A tryptophan, with a second one just two residues along, offers a broad aromatic surface at this site on a calcineurin-like phosphoesterase domain-containing protein from Pseudomonas. Its partner here is a 72-residue minibinder. All structures and binding outcomes below are computed, and none has been measured.

Target sequence: MSRFSRGRMQNRLVTHKILATNTVGDDWICSDIHGQIDILQSMLLEIDFDPKVDRLIFVGDLIDRGPDSLKALNFVLNSPQYYSVIGNHELLFWASYRDSKLVNKRRGLGGEWADSLSRAEHQRLMQEIERQFPLAISLQTSQGVIGIVHAQSPFDSWRKWKTEPFSSELAKKCTWDWSKSRAGGAMVSEVDVVVSGHIGRNTLIRGNQIWIDTLDTTGRPTILSACDLIGMVSQR

Starting binder: RDLFHMLQQITYDPDLTPEEKRRRFEALLREVLRVFGEDASEEKKAEIMRRFNELSVDEIPDYIPEALMELF

Predicted starting complex, target first:
Amino acid sequence: MSRFSRGRMQNRLVTHKILATNTVGDDWICSDIHGQIDILQSMLLEIDFDPKVDRLIFVGDLIDRGPDSLKALNFVLNSPQYYSVIGNHELLFWASYRDSKLVNKRRGLGGEWADSLSRAEHQRLMQEIERQFPLAISLQTSQGVIGIVHAQSPFDSWRKWKTEPFSSELAKKCTWDWSKSRAGGAMVSEVDVVVSGHIGRNTLIRGNQIWIDTLDTTGRPTILSACDLIGMVSQR
Amino acid sequence: RDLFHMLQQITYDPDLTPEEKRRRFEALLREVLRVFGEDASEEKKAEIMRRFNELSVDEIPDYIPEALMELF
Repeated sequence: MSRFSRGRMQNRLVTHKILATNTVGDDWICSDIHGQIDILQSMLLEIDFDPKVDRLIFVGDLIDRGPDSLKALNFVLNSPQYYSVIGNHELLFWASYRDSKLVNKRRGLGGEWADSLSRAEHQRLMQEIERQFPLAISLQTSQGVIGIVHAQSPFDSWRKWKTEPFSSELAKKCTWDWSKSRAGGAMVSEVDVVVSGHIGRNTLIRGNQIWIDTLDTTGRPTILSACDLIGMVSQR
Repeated sequence: RDLFHMLQQITYDPDLTPEEKRRRFEALLREVLRVFGEDASEEKKAEIMRRFNELSVDEIPDYIPEALMELF
């Protein structure tokens, strides 16, 4: 049975996006914020984020559980300097537009804020997520390539993202699985570092893979410069 | 509550024996089935629990998210 025959091509999520090197400002990676937009904005002031030249790339999970999911989602969707991969919470929000069986599951994961959206608002946001939130991002920098994926890459080589077609199974695996965070220091080839969120603990490094979802343990997301990320994955 | 938070707390608790971890993982999986498995047959839920019982305690943390994804 072909999974692709159930979804229309124009309604599929984007699998992979490449961001070219920023030659005019800095790139910053931000972990799961779950609606904590006020904390995020305070942290952007702390690092002197310059929205004219800098880019901010999220690991997903902008929404659910916290106080301002809609504001957080619009903050990222409405400005060209903000990027995100899709998190498991955005994937469920997206899927629940077409599949009412998923509404109770969305509520169970802290997504009840979405119940107040009109169908038109939900459709608009779902379509923006389709257009703007790929499963994975390759961020090119002068120091190397940073792979960004919400939970983990299911591939041992990052190059596979360039050729892998979209599937719902891929979307579930890369937004939900945490097995690589529990394994020993396996490397993902063809990339300098893979950065993820999702698992809700202190910053964790396994090989060239790093998980930065610190919101639950510290009360704050983690924001790191792209330069710092590559340095944190020691190759010496 | 947050599944990964609970998984982390059980997995990395230094004071739990493997038997205590298994008991807590079983309780967590049963709660997942209760909250998210309302549309699943009793046969499917029983199969999920059967597979759980065949796993080592080290395999269970990877299994629980997979079982949840099967309910979606």

Binder helices 1 and 4 cover the two target tryptophans, W176 and W178. Around them, binder D2, D39 and D62 form salt bridges with target R65, K105 and R182, respectively. Each mutant is made from, and compared with, the best design so far.

## Mutant 1: M69I

With M69I, computed binding goes up. The branched isoleucine in helix 4 rests on target K172 and W176, as methionine does. The benefit may be indirect, since binder Q8 gains a hydrogen bond to the target's G200 backbone and binder T11 reaches target W178. The edit is kept.

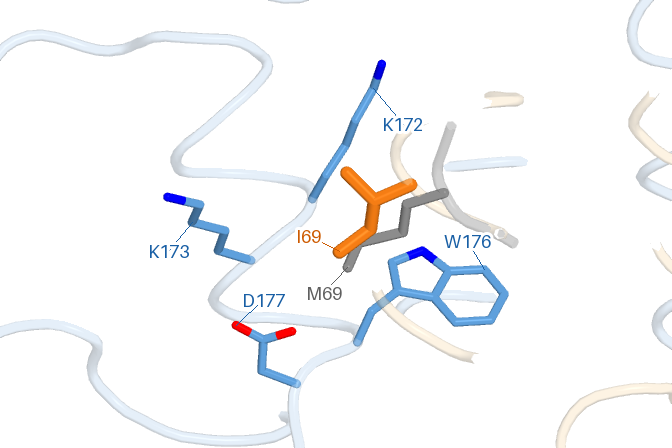
M69I, with the old side chain gray, the new one orange, and target K172, K173, W176 and D177 blue. Only one of the repeated predictions is pictured each time, with dashes for its possible hydrogen bonds; the description keeps to bonds found in a majority of the models.

## Mutant 2: F4Y+P14E+P65N

F4Y+P14E+P65N is predicted to be advantageous. In helix 1, Y4 preserves the ring contacts with target W178 and H198, adds W176 and hydrogen-bonds to H198, plausibly through its new hydroxyl. Binder N65 settles against target W178, while loop position 14 has no steady contact. Their contributions cannot be separated, and all three edits carry forward.

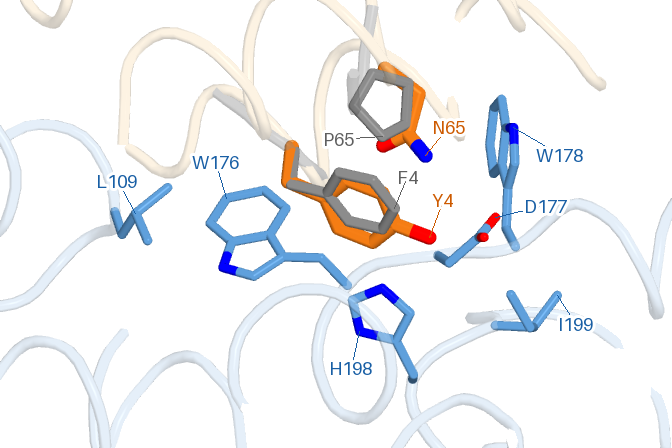
F4Y and P65N with target W176, W178 and H198.

## Mutant 3: D2L

D2L is predicted to be severely damaging. Leucine in the binder's opening loop still touches target R65 and L109, but cannot reproduce aspartate's salt bridge to R65 or hydrogen bond to H89. Neighbouring backbone bonds to target G108 and G110 also disappear, suggesting that the carboxylate anchors this whole segment. D2 stays.

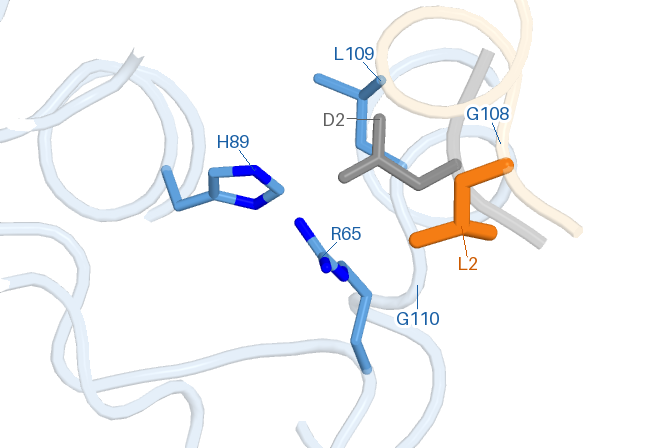
D2L with target R65, H89 and L109.

## Mutant 4: Y12I+N65S+F72T

Computed binding falls steeply with Y12I+N65S+F72T, which is set aside. The mutant cannot be placed reliably on the target, so its contacts are unknown. The edits remove the binder's Y12 ring from target R201, shorten the side chain facing target W178, and take the terminal ring from a largely hydrophobic patch including target F4, L91 and L92.

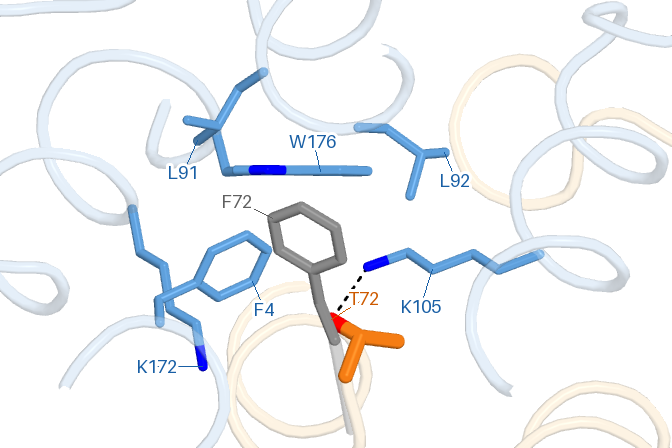
F72T with target F4, L91, L92 and W176.

## Mutant 5: D2A+Y4E+D62N

D2A+Y4E+D62N is predicted to bind far worse and is dropped. Binder A2 and N62 still touch target R65 and R182, respectively, but neutral side chains cannot form the salt bridges. Binder E4 hydrogen-bonds to target H89 while giving up W178 and H198. Lost charge pairing and lost ring packing may both contribute.

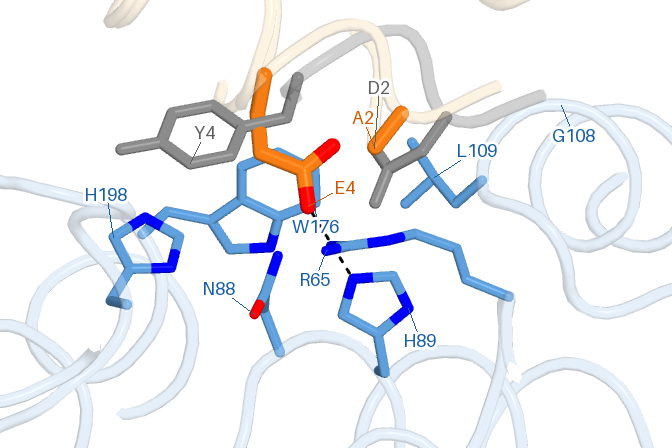
Y4E and D2A with target R65, H89, W176 and H198.

## Mutant 6: Y12F+K44L+D58E

Y12F+K44L+D58E is predicted to be tolerated, with no clear gain, and is not adopted. Lacking a hydroxyl, binder F12 loses the hydrogen bond to target R182, but stays on R201 and adds I199, perhaps an even trade. Binder position 44 makes no steady contact, and 58 only grazes target R182 with either acid.

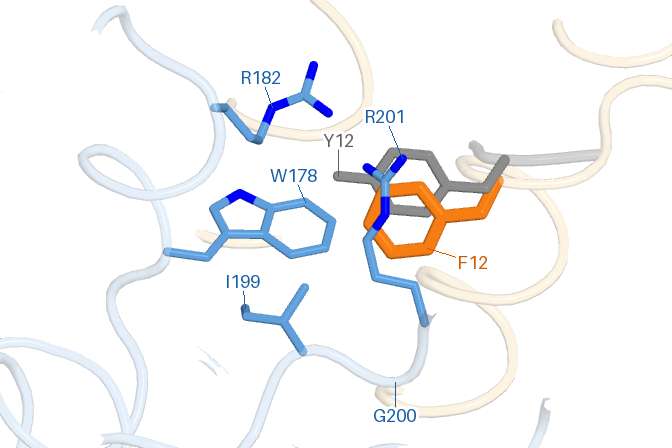
Y12F with target R182, I199 and R201.

## Mutant 7: Y12F+D15N+R50A

Y12F+D15N+R50A leaves computed binding about level. Binder F12 again lies against target I199 and R201, while binder positions 15 and 50 have no lasting contact before or after. This second result suggests that the hydroxyl at 12 is dispensable. The best design so far is unchanged.

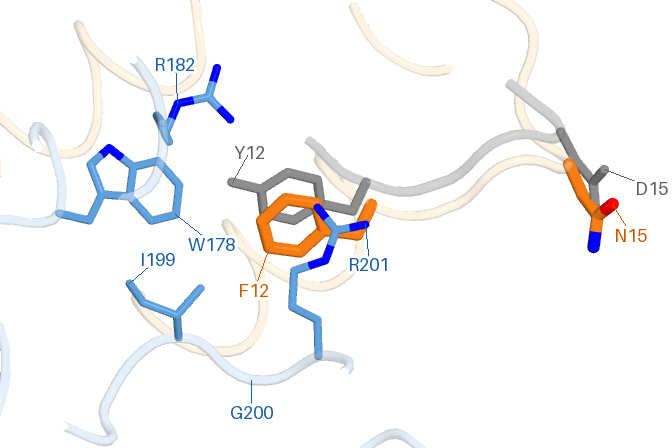
Y12F and D15N with target R182, I199 and R201.

## Mutant 8: Y12I

With Y12I alone, computed binding goes down, and the edit is discarded. Isoleucine only brushes target G200, R201 and T217, and binder Q8 trades its bonds to the target's H198 and G200 backbone for one to I199. Since phenylalanine appears tolerated, the flat ring is probably what matters at 12. The larger fall in mutant 4 suggests that its other edits add harm.

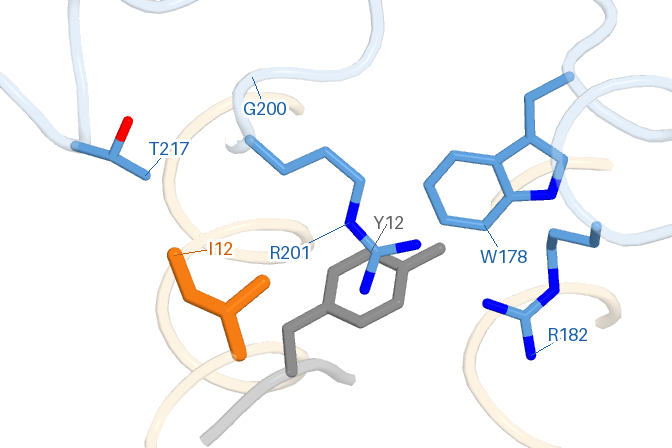
Y12I with target G200, R201 and T217.

## Mutant 9: L3G+Y4S+F72L

L3G+Y4S+F72L is predicted to bind worse and is not kept. Binder G3 loses the backbone bond to target G108, perhaps because glycine loosens the start of helix 1. The small binder S4 merely skims target W176 and H198. Binder L72 keeps target F4 and W176 and gains a backbone bond to R3, but leaves L91, L92 and K172.

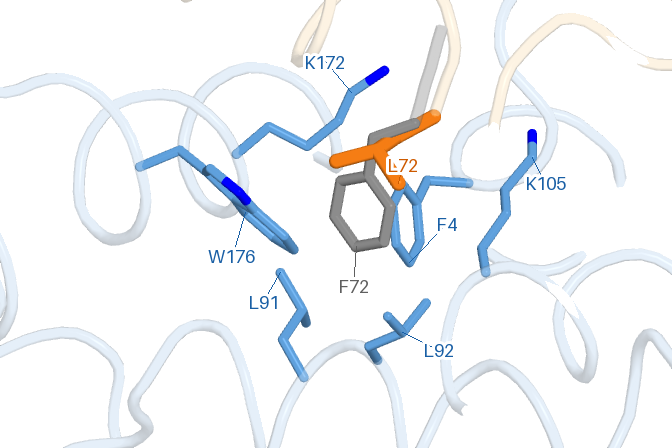
F72L with target F4, L91, L92, K172 and W176.

## Mutant 10: Y4W+D58Y+N65Y

Y4W+D58Y+N65Y sends computed binding sharply down. Binder W4 covers the same target residues as tyrosine but lacks the hydrogen bond to H198. Binder Y65 spreads onto target W176 as binder L68 leaves it, and binder Y58 hardly engages. The added bulk may crowd the interface, though the contacts do not fully explain so large a fall. The edits are dropped.

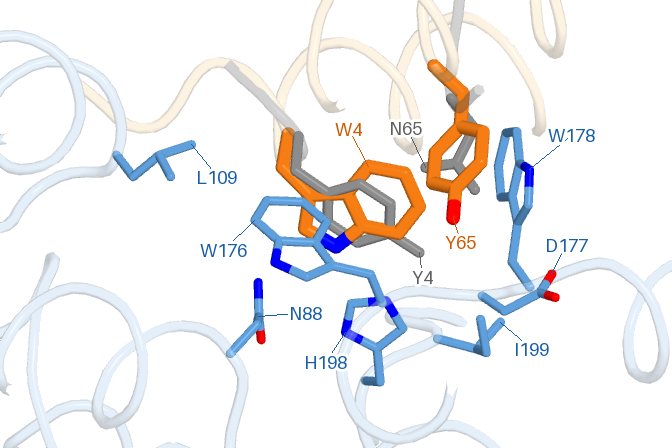
Y4W and N65Y with target W176, W178 and H198.

## Mutant 11: L3R+F36M+L68M

L3R+F36M+L68M is predicted to be very damaging and goes no further. Binder M68 stays on target W176, while M36 in helix 2 exchanges target L109 for W176. Binder R3 still bonds to the target's G108 backbone, but binder R1 loses target G110, and binder D2 loses target H89 and L109. A disturbed N-terminal anchor is one possible cause.

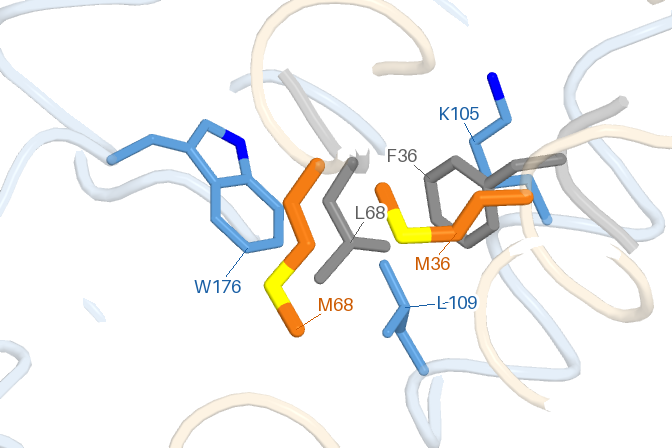
F36M and L68M with target K105, L109 and W176.

## Mutant 12: Y4V+N65L+L71E

Much worse binding is predicted for Y4V+N65L+L71E, so it is rejected. Binder V4 touches target L109 and W176 but no longer reaches H198 or W178. Binder L65 lies on both tryptophans. Binder E71 loses the backbone bond to target K105 and brings a negative charge near target D99, where repulsion is likely.

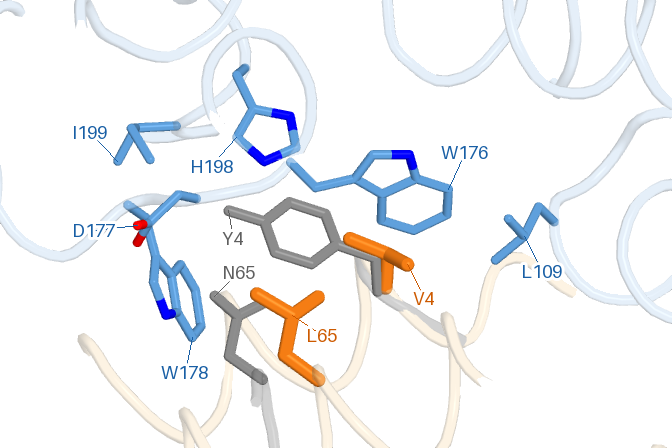
Y4V and N65L with target L109, W176, W178 and H198.

## Mutant 13: Y4L+Q8Y+L71F

Computed binding drops heavily with Y4L+Q8Y+L71F. Binder L4 retains only target W176. Binder Y8 takes over the hydrogen bond to target H198, but forfeits glutamine's bonds to the H198 and G200 backbone, so a tyrosine here seems a poor substitute. Binder F71 keeps the backbone bond to target K105. None of these edits is retained.

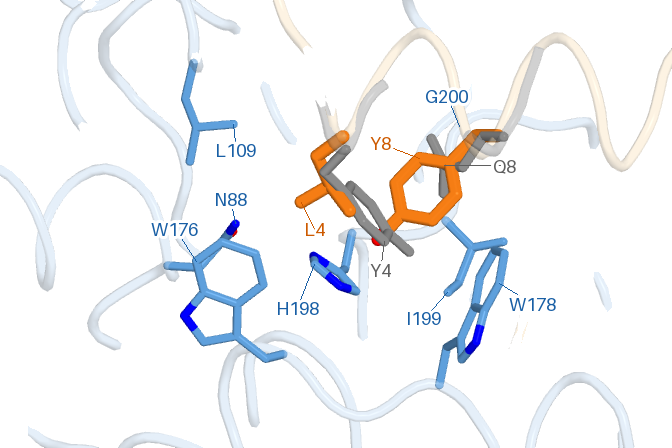
Q8Y and Y4L with target W176, H198, I199 and G200.

## Mutant 14: Y12F+R50A+L68F

Y12F+R50A+L68F is predicted to bind better and becomes the best design so far. Binder F12 sits on target I199 and R201, and binder A50 has no steady contact. Binder F68 meets target W176 as leucine does, but a ring may fit the indole more closely. Mutant 7 shares Y12F and R50A without a gain, which points to L68F, although its additional D15N makes the comparison imperfect.

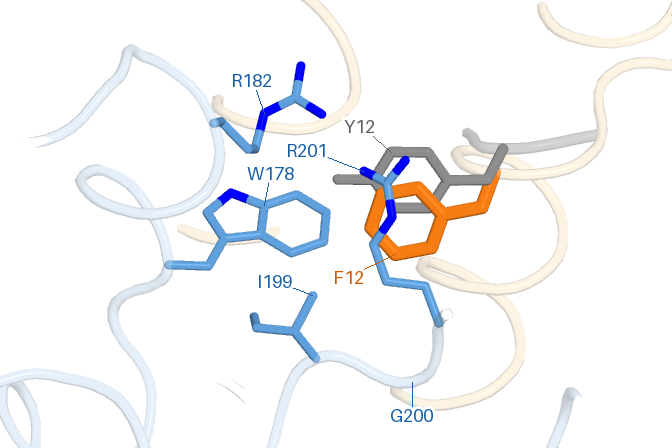
Y12F with target W178, I199 and R201.

## Mutant 15: R1Q+Y4K+E38T

R1Q+Y4K+E38T is predicted to be highly damaging and is discarded. Binder K4 still lies along target W176 and H198, but loses the hydrogen bond and puts a positive charge near target R65, probably an unfavorable pairing. Binder Q1 loses the backbone bond to target G110, and binder T38 the hydrogen bond to target N104.

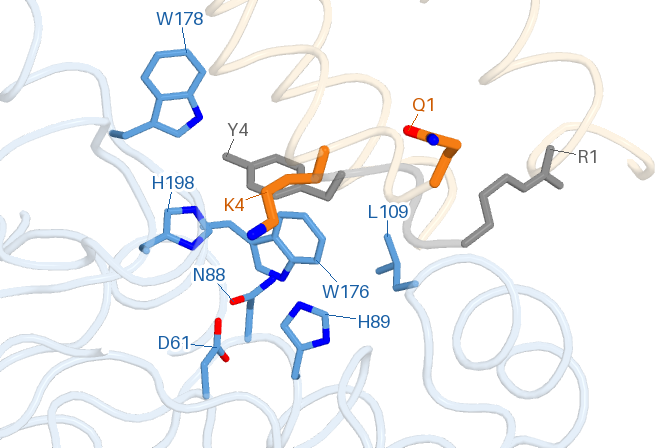
Y4K and R1Q with target H89, W176 and H198.

## What the target asks of a binder

The overall best is mutant 14, carrying F4Y+Y12F+P14E+R50A+P65N+L68F+M69I. It is predicted to bind far better than the start, with a confidently modelled interface.

Final binder: RDLYHMLQQITFDEDLTPEEKRRRFEALLREVLRVFGEDASEEKKAEIMARFNELSVDEIPDYINEAFIELF

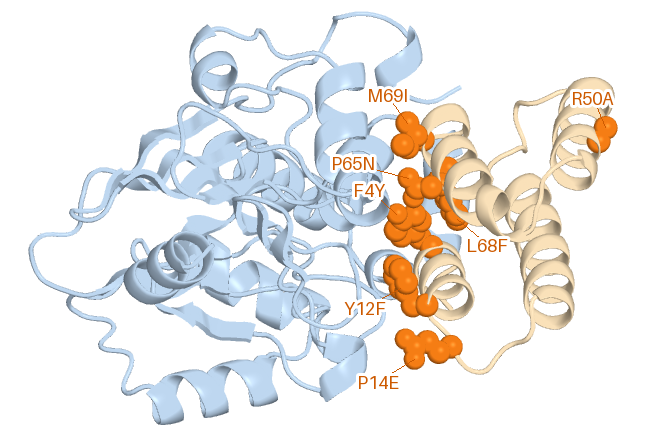
The final complex, with the target pale blue, the binder pale orange and the side chains that differ from the start as orange spheres.

The predictions favor a binder that covers target W176 and W178 and secures the edges with polar contacts. At the binder's N-terminal end, that means aspartate at 2 for target R65, tyrosine at 4 for target H198, glutamine at 8 for the nearby target backbone, and an aromatic ring at 12 for target R201. At the other end, the best design places an acid at 62 against target R182, asparagine at 65 on W178, phenylalanine at 68 and isoleucine at 69 on W176, and phenylalanine at 72 on the patch around target L91 and L92.

Only binder positions 2, 12 and 69 are tested singly, so the other preferences are less certain. The predictions argue against neutralizing position 2, removing the ring at 12, replacing tyrosine at 4, disturbing the backbone bonds to target G108 and G110, or placing like charges beside target R65 or D99.